Designing an antibody Fv against ribosomal protein eS24

The starting design is an antibody Fv that sits mainly across the strands of its target, small ribosomal subunit protein eS24 from the TACK group of archaea.

Starting design: VH: EVQLVESGGGLVQPGGSLRLSCAASGFDSYFYLFSWVRQAPGKGLEWVASILTFDGGKDYADSVKGRFTISADTSKNTAYLQMNSLRAEDTAVYYCARDNVVFDLNMLWGQGTLVTVSS VL: DIQMTQSPSSLSASVGDRVTITCRASQDAGDDYAWYQQKPGKAPKLLIYSEGGLKSGVPSRFSGSGSGTDFTLTISSLQPEDFATYYCQQELFIIWTFGQGTKVEIK

Target: MNILSMEKRENKLLNRVEVIARVGFPGGTPKRAEIREEISKRLGKPVDLVFIRKIITEYGKREALVTATVYNRKEDALKFEPAHIIKRNEKGKEESK

Predicted complex (target, then binder):
């Protein structure tokens, strides 16, 4: 899969980077964990600091819109990231999703 | 809860044009999806068009494709719907909705603006 | 395209009744569905999103369930203020599809 475009915005109040990206894939929709790893690689951040928020496929284009939050420090992620998002990203890791 | 304000509705003859505006109060730097949804008198909700402020990605309902154009001005936190070649069946209340696509669903709706297409 | 079929188109019920409204999508587009309430002359109001999440300020008597192509909205104990029309909605990327609506009348 490829990141086709990416925009980043710093949120200084929450000490995080907010990411929206368009990704392309040759086969079926990628798993959350695969997208998380690709964003981690692209931004040069540990995967533990990357939290996928939404994965929305674009009808008929083999593309998806992905939104994510990226922290510099784990304690900020634990403080500001919603618990259900943390679980969703851990659950995908555990289930190899 | 902050609401959106639609404007630009009115009475127009078939074949005419109108431009709707949807303004959000306040400034922010988030990414949004703006959507137009219409409701004809006594009928249900019908999606019309959406635009993603991230990259200008947009799409339209088949019933309006080629006649309507959605656009956004992020510096004014405003979306627009240019409606051309209007038909009687376009008569509806037009609602604007805005979703913050980075966070879990955070939807705002305006109160609607009436468009009447009649001879 | 996804088509949404909502059932019933209308119903009458008494205060305190349990009411269930169903919605069927023509294809599975994931868990991105929502339920809206609309009262005459007002904009739609979001009640339920995603995996049955309640919008802040929505009474707990409202609940959503379902997966794949079948979704339900349940009102556990109907109140007089619940007289409204209810719409299901599914989102596929930036395309929205609504059900045709269910009018709920209080006896």
């Amino acid at each position: 899969m490829n990141i086709l475009s990416m925009e980043k915005r710093e949120n200084k109040l929450l000490n995080r980077v907010e990411v929206i990206a368009r990704v392309g894939f040759p086969g079926g929709t990628p798993k959350r964990a695969e997208i998380r790893e690709e964003i981690s690689k692209r931004l040069g951040k540990p995967v533990d600091l990357v939290f996928i928020r939404k994965i929305i496929t674009e009808y008929g284009k083999r593309e998806a819109l992905v939104t994510a939050t990226v922290y510099n420090r784990k304690e900020d992620a634990l403080k500001f990231e919603p618990a259900h998002i943390i679980k969703r990203n851990e659950k995908g890791k555990e289930e190899s999703k | 809860e902050v609401q959106l304000v639609e404007s630009g509705g009115g009475l127009v003859q078939p074949g005419g044009s109108l431009r709707l505006s949807c303004a959000a109060s306040g400034f922010d730097s988030y990414f949004y999806l703006f959507s137009w949804v219409r409701q004809a008198p006594g009928k249900g909700l019908e999606w019309v068009a959406s635009i993603l402020t991230f990259d200008g990605g947009k799409d339209y309902a088949d019933s309006v494709k080629g006649r309507f154009t959605i656009s956004a001005d992020t510096s004014k936190n405003t979306a627009y719907l240019q409606m051309n070649s209007l038909r009687a069946e376009d008569t509806a209340v037009y609602y604007c909705a805005r979703d913050n696509v980075v966070f879990d669903l955070n939807m705002l709706w305006g109160q609607g603006t009436l468009v009447t297409v009649s001879s | 395209d996804i088509q949404m079929t909502q059932s019933p188109s209308s119903l009458s019920a008494s205060v305190g009744d349990r009411v269930t409204i169903t919605c069927r999508a023509s294809q599975d587009a994931g868990d991105d569905y929502a339920w809206y309430q609309q009262k005459p002359g007002k904009a739609p109001k979001l009640l339920i999103y995603s995996e049955g999440g309640l919008k802040s300020g929505v009474p707990s008597r409202f609940s959503g369930s379902g997966s794949g192509t079948d979704f339900t909205l349940t009102i556990s104990s109907l109140q007089p203020e619940d007289f409204a029309t209810y719409y299901c909605q599914q989102e596929l990327f930036i395309i929205w599809t609504f059900g045709q609506g269910t009018k709920v009348e209080i006896k």

Numbering is sequential along each chain, and antibody residues are marked heavy or light. Heavy F31 and F54 lie against target I20, while heavy L52, heavy F54 and light F93 meet target L65. Heavy D55 and D99 form salt bridges with target R22 and K54, respectively, and heavy D104 hydrogen-bonds to target H84 on a helix. All structures and changes in binding here are computed, not measured.

1. In CDR-H2, heavy F54 rests on target S5, M6, E7, I20, A21 and L65. What does F to Y at position 54 do? Predicted affinity is about the same, so the starting design remains the current lead. Tyrosine keeps target E7, I20 and L65, and contacts appear elsewhere, including a salt bridge from light D31 to target R88. These may offset its narrower footprint.

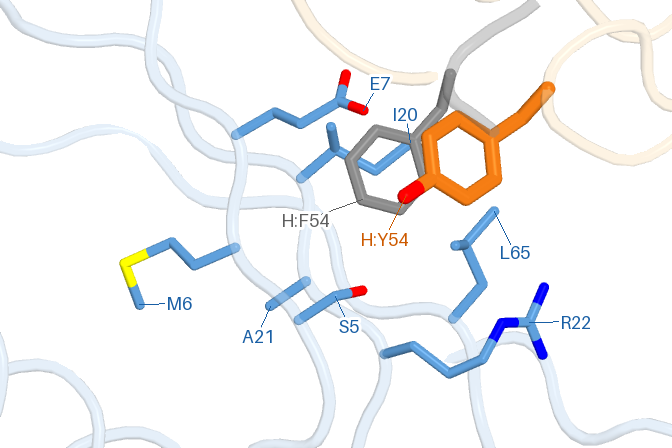
Heavy F to Y at position 54 near target E7, I20 and L65, with the old side chain gray, the new one orange and target residues blue. Each close-up shows one of several predicted models, with close polar atoms joined by dashes; the text counts only contacts that most of the models share.

2. Heavy S29 grazes target R9, and heavy Y30 grazes target R9, N11 and E18. What follows from S to T at position 29 with Y to F at position 30? Predicted affinity holds level, and neither is kept. Threonine stays peripheral, while phenylalanine settles against target E7, K8 and R9 without evident benefit to the pair.

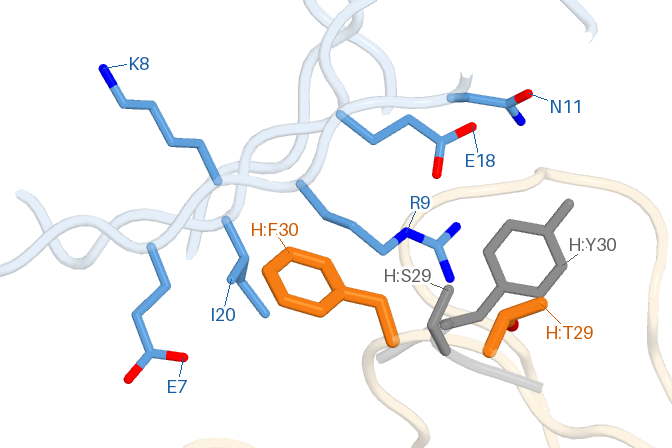
Heavy S to T at position 29 and Y to F at position 30, near target E7, K8 and R9.

3. Light F93 lies on target I56, E58 and L65, while heavy Y30 only skims the surface. How does heavy Y to G at position 30 fare with light F to A at position 93? There is little change in predicted affinity, and the current lead stands. Glycine brushes target R9 and alanine meets target T57, suggesting that neither ring is essential in this design.

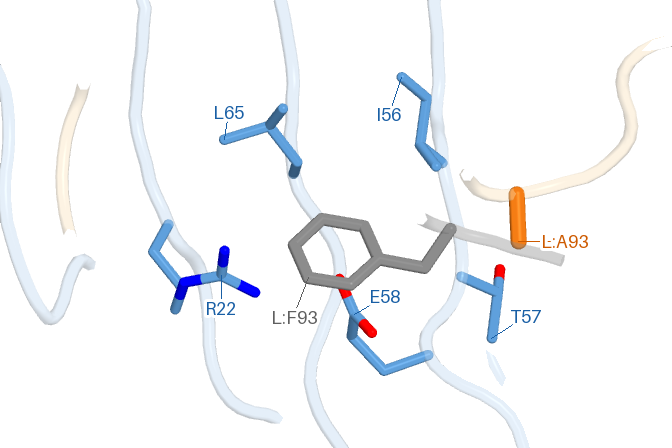
Light F to A at position 93, with target I56, T57, E58 and L65.

4. Heavy V102 in CDR-H3 lightly touches target E18, R53 and T67. Does V to I at position 102 matter? Predicted affinity hardly moves, so valine stays. The longer side chain rests on target T67 and light D31 pairs with target R88, but these contacts bring no clear advantage.

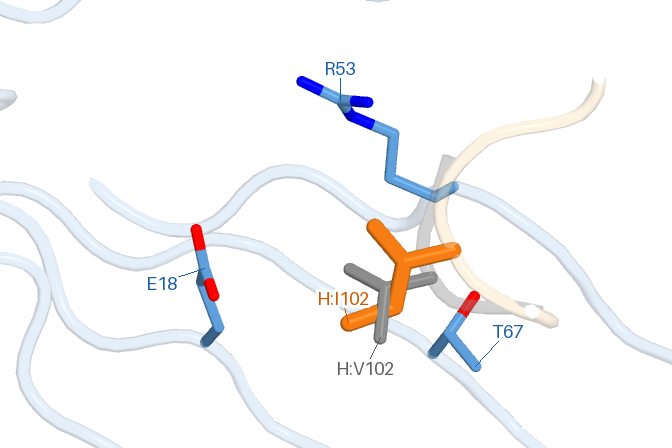
Heavy V to I at position 102, with target E18, R53 and T67.

5. Heavy F54 covers the patch around target E7, I20 and L65. What happens with F to V at position 54? Predicted affinity is essentially unchanged, and the substitution is set aside. Valine still reaches target E7 and I20, which may be enough in the starting design.

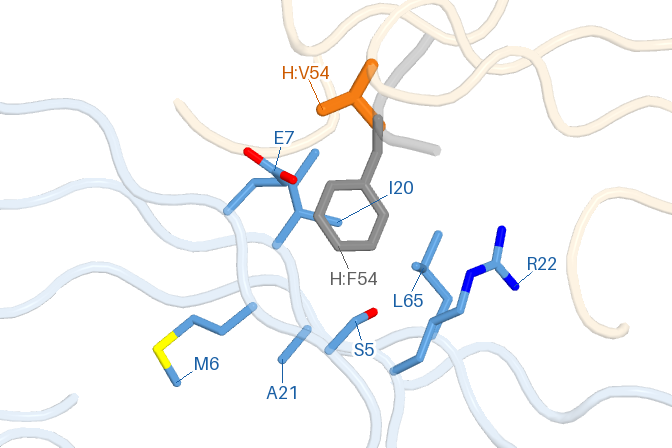
Heavy F to V at position 54, with target E7, I20 and L65.

6. Light F93 contacts target I56, E58 and L65. What comes of F to W at position 93? The current lead stays, as predicted affinity is similar. Tryptophan retains those neighbors, adds target R22 and makes a backbone-to-backbone hydrogen bond with target T57, while light E91 pairs with target K54. The contacts do not explain why this yields no gain.

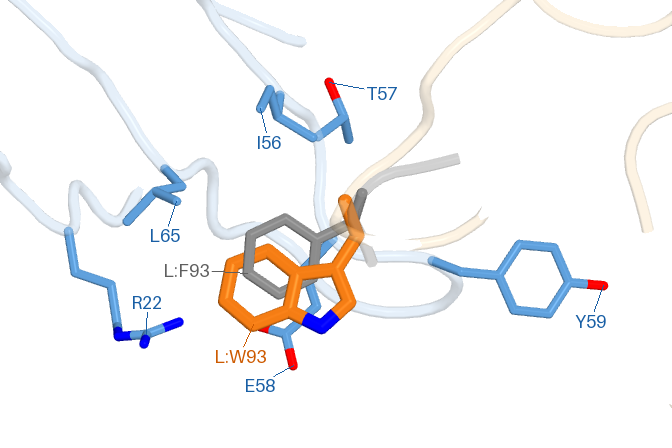
Light F to W at position 93, with target R22, I56, T57 and E58.

7. Heavy D104 hydrogen-bonds to target H84. What is the effect of D to T at position 104? Predicted affinity stays about level, and aspartate is retained. Threonine gives up the bond and only grazes target R53. A new salt bridge between light E91 and target K54 may compensate.

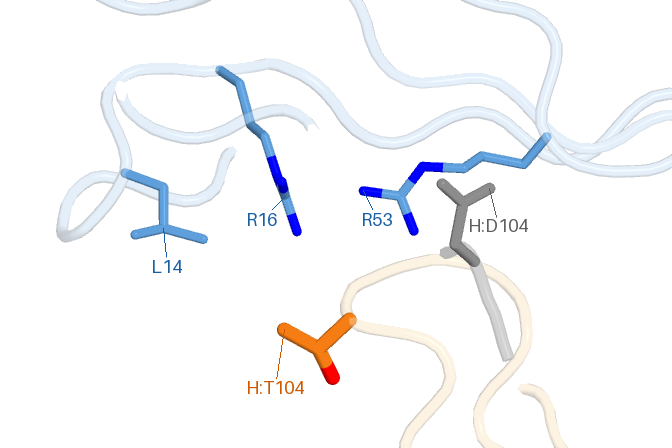
Heavy D to T at position 104 near target L14, R16 and R53, with the old binder laid onto the new pose.

8. Light F93 still sits against target I56, E58 and L65. How does F to S at position 93 turn out? Predicted affinity rises, and this design becomes the current lead. Serine lies against target Y59, and heavy D104 gains a salt bridge with target K54. A small polar residue may let the loops settle differently. Size alone is a doubtful explanation, since alanine gave no gain, although it came with another substitution.

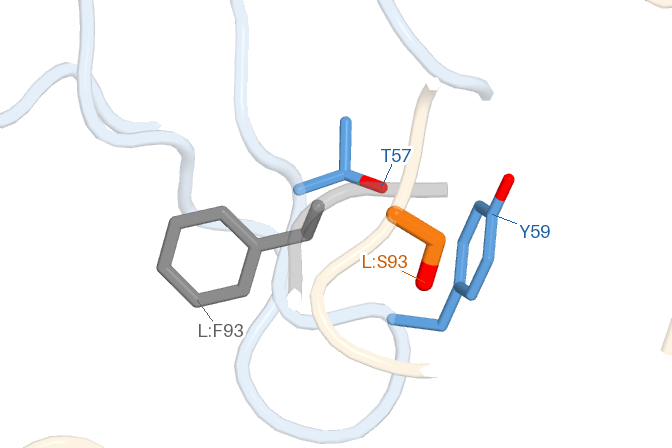
Light F to S at position 93 near target T57 and Y59, with the old binder laid onto the new pose.

9. In the current lead, heavy F31 of CDR-H1 leans on target I20. What does F to W at position 31 bring? It raises predicted affinity and is carried forward. Tryptophan spreads over target E7, K8, R9, E18, V19 and I20 and hydrogen-bonds to that E7. The indole probably suits this site because its broad face spans neighboring strands while its NH can donate a hydrogen bond.

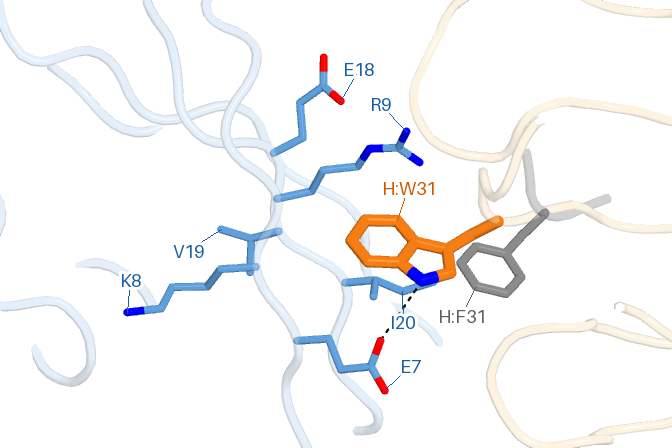
Heavy F to W at position 31, with target E7, R9, E18 and I20.

10. Heavy V101 touches target I56 and T67, with a backbone hydrogen bond to the latter. What about V to L at position 101? Predicted affinity rises, so leucine joins the current lead. The hydrogen bond survives, but the steady packing goes, as does that of heavy F103 on target E18. These contacts do not account for the gain.

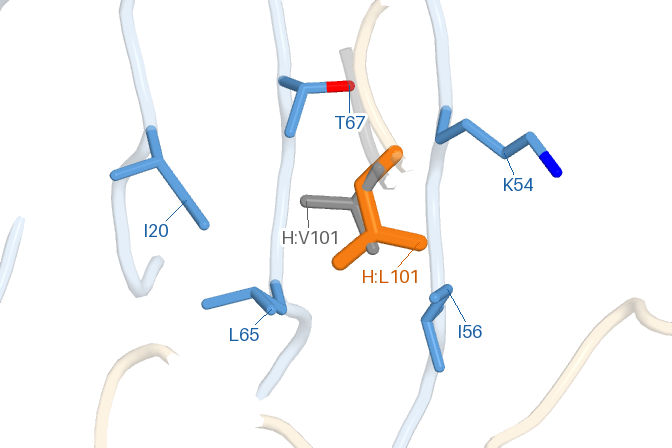
Heavy V to L at position 101, with target K54, I56 and T67.

11. Heavy L101 holds target T67 through a backbone hydrogen bond. How does L to I at position 101 compare? Predicted affinity falls sharply, and leucine stays. Isoleucine keeps the bond and packs against target K54 and T67, but heavy W31 loses target E18 and V19, and heavy D104 loses its bond to target H84. Isoleucine, like valine, branches next to the backbone, which may favor a less suitable loop shape.

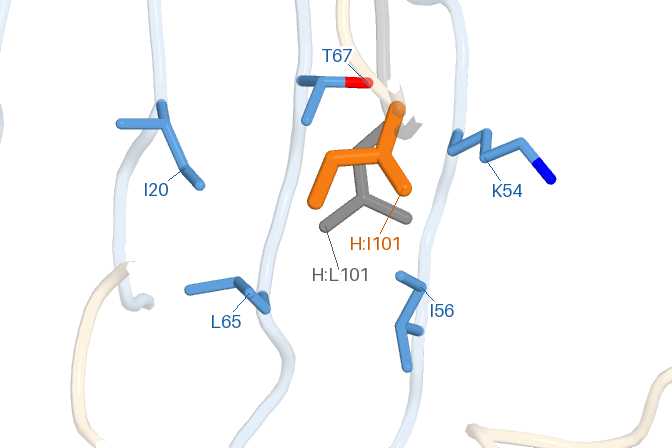
Heavy L to I at position 101, with target K54, I56 and T67.

12. Heavy F54 now contacts target E7, I20 and L65. Where does F to L at position 54 take the design? A large fall in predicted affinity leaves the current lead in place. Leucine keeps target I20 and L65 but loses E7, and the bond from heavy D104 to target H84 disappears. Tyrosine and valine both kept target E7, so that contact may matter, though they were tried in an earlier design.

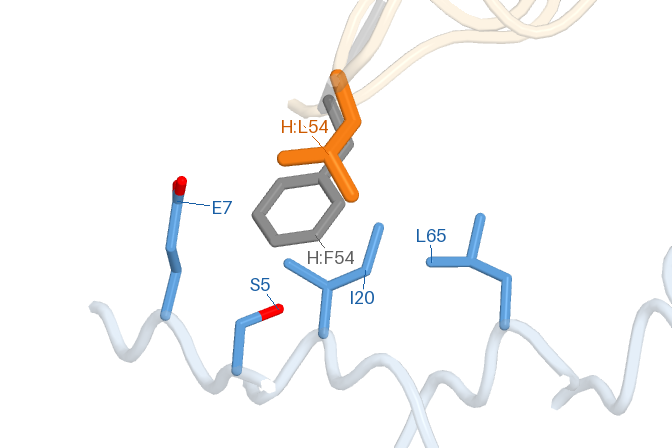
Heavy F to L at position 54, with target E7, I20 and L65.

13. Heavy Y30 rests on target R9, and light E51 brushes target H84. What results from heavy Y to L at position 30 with light E to Q at position 51? Predicted affinity falls, and both are dropped. Leucine still meets target R9, while glutamine skims target H84 and R88. Losing the tyrosine's polar ring or a negative charge near target R88 could be responsible, but the effects cannot be separated.

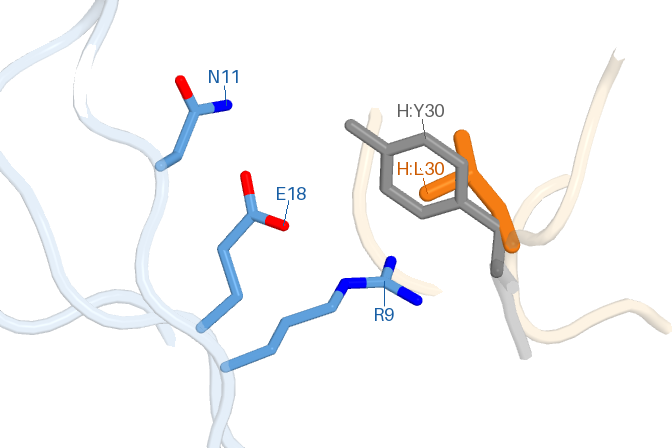
Heavy Y to L at position 30, with target R9, N11 and E18.

14. Heavy L101 bonds to target T67, and light S93 now grazes target I56 and T57. What do heavy L to Y at position 101 and light S to A at position 93 do together? Predicted affinity falls steeply, so neither is kept. Alanine sits much as serine did, while tyrosine presses on target K54, I56 and T67 without the backbone bond. Heavy S29 and D104 lose their bonds to target R9 and H84, respectively, perhaps because the pair shifts the interface.

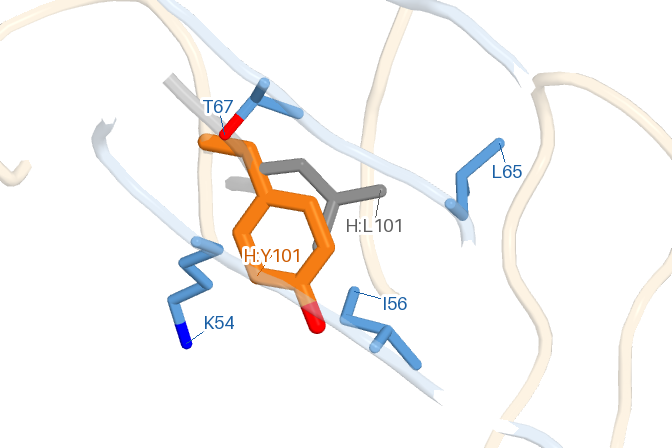
Heavy L to Y at position 101, with target K54, I56 and T67.

15. Heavy L101 has its bond to target T67, and heavy F103 lies against target L14. What if L to Y at position 101 comes with F to Q at position 103? Predicted affinity falls far below that of the current lead, which stands. Tyrosine packs as before and keeps the backbone bond, glutamine makes only glancing contacts, and heavy S29 and D104 again lose their bonds. The bulky tyrosine is the shared suspect, though neither trial isolates it.

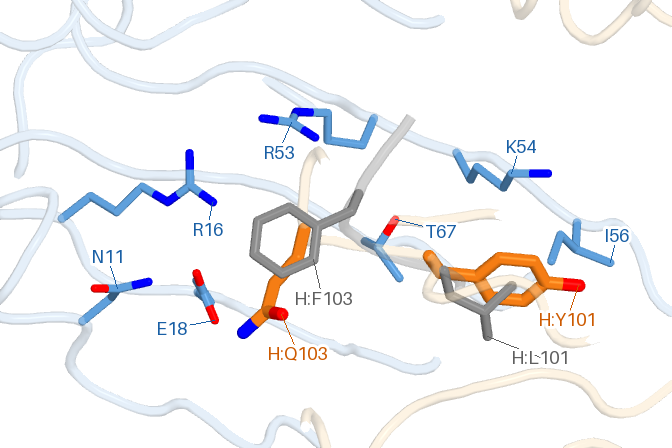
Heavy L to Y at position 101 and F to Q at position 103, with target R16, E18, K54 and T67.

16. Heavy D55 forms a salt bridge with target R22. How does the design respond to D to Y at position 55? Predicted affinity falls heavily, and aspartate remains. Tyrosine lies against the arginine but cannot balance its charge, a likely reason for the loss. Heavy D104 also releases target H84.

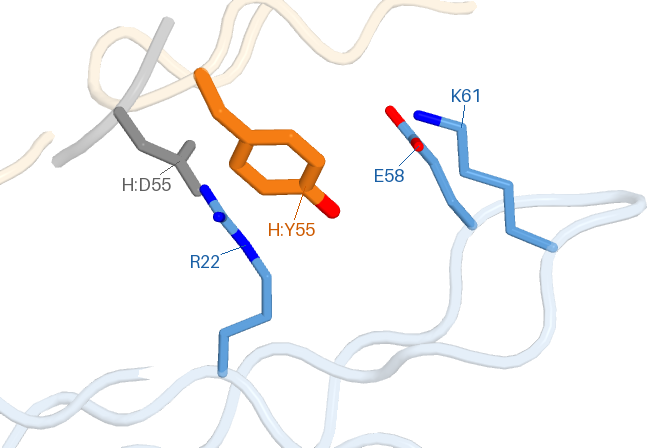
Heavy D to Y at position 55, with target R22, E58 and K61.

17. Heavy D104 touches and hydrogen-bonds to target H84, while light G53 has no lasting contact. What follows from heavy D to L at position 104 with light G to V at position 53? Predicted affinity rises, and both enter the current lead. Leucine lies along target R53 and K54, and valine covers target H84. Heavy Y30 gains a hydrogen bond to target R9, although heavy D99 loses its salt bridge to target K54. Nonpolar packing on the histidine and the long basic side chains may outweigh the lost polar bonds, but neither substitution can be credited alone.

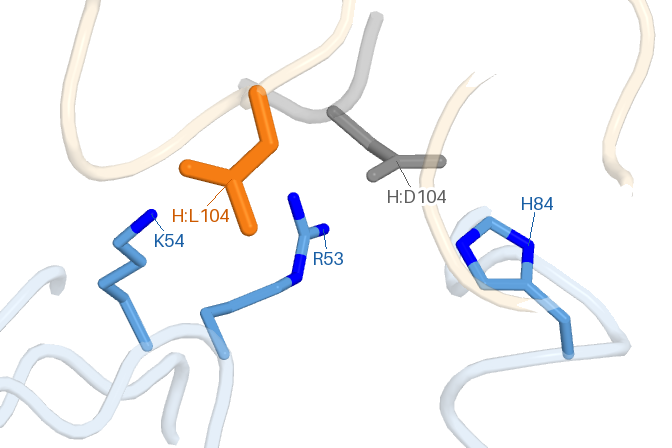
Heavy D to L at position 104, with target R53, K54 and H84.

18. Light E91 forms a salt bridge with target K54, and light I94 rests on target I56. What do E to D at position 91 and I to F at position 94 produce? Predicted affinity falls, and the pair is discarded. Aspartate preserves the bridge, but phenylalanine moves to target E58 and L65, and light S93 loses a hydrogen bond to the backbone of target T57. A shift in CDR-L3 may cost more than is recovered by heavy D99 rejoining target K54.

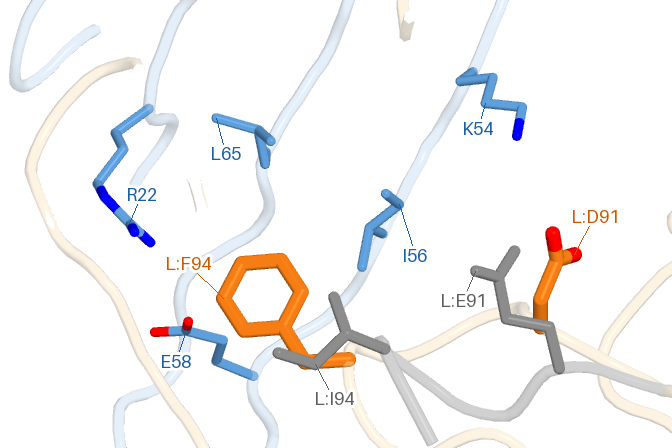
Light E to D at position 91 and I to F at position 94, with target K54, I56, E58 and L65.

The best design overall comes from trial 17 and carries heavy W31, L101 and L104 with light V53 and S93. Its predicted affinity is far above that of the start, and its interface is modelled with confidence.

Final design: VH: EVQLVESGGGLVQPGGSLRLSCAASGFDSYWYLFSWVRQAPGKGLEWVASILTFDGGKDYADSVKGRFTISADTSKNTAYLQMNSLRAEDTAVYYCARDNLVFLLNMLWGQGTLVTVSS VL: DIQMTQSPSSLSASVGDRVTITCRASQDAGDDYAWYQQKPGKAPKLLIYSEGVLKSGVPSRFSGSGSGTDFTLTISSLQPEDFATYYCQQELSIIWTFGQGTKVEIK

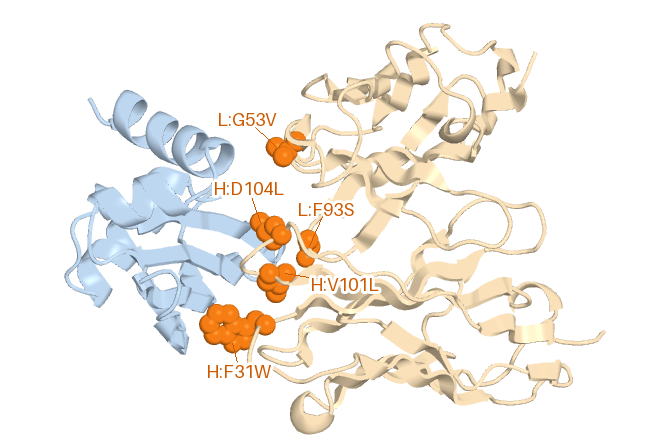
The whole final complex, with the target pale blue, the binder pale orange and side chains that differ from the start as orange spheres.

On the target's strands, the predictions favor a broad aromatic hydrogen-bond donor at heavy position 31, with heavy F54 covering target E7, I20 and L65. They favor leucine at heavy position 101, with its backbone bond to target T67, and a small polar serine at light position 93 beside target T57. Aliphatic side chains at heavy position 104 and light position 53 are favored as a pair. Acidic residues meet the target's positive charges: heavy D55 at R22, light E91 at K54, and light D32 and E51 at R88, though only the first is tested alone.

The predictions argue against branching next to the backbone at heavy position 101, and probably against a bulky ring there. They also disfavor leucine at heavy position 54 and trading the charge of heavy D55 for a ring. Added packing alone is a poor guide, since several designs gain contacts while predicted affinity stays level or falls.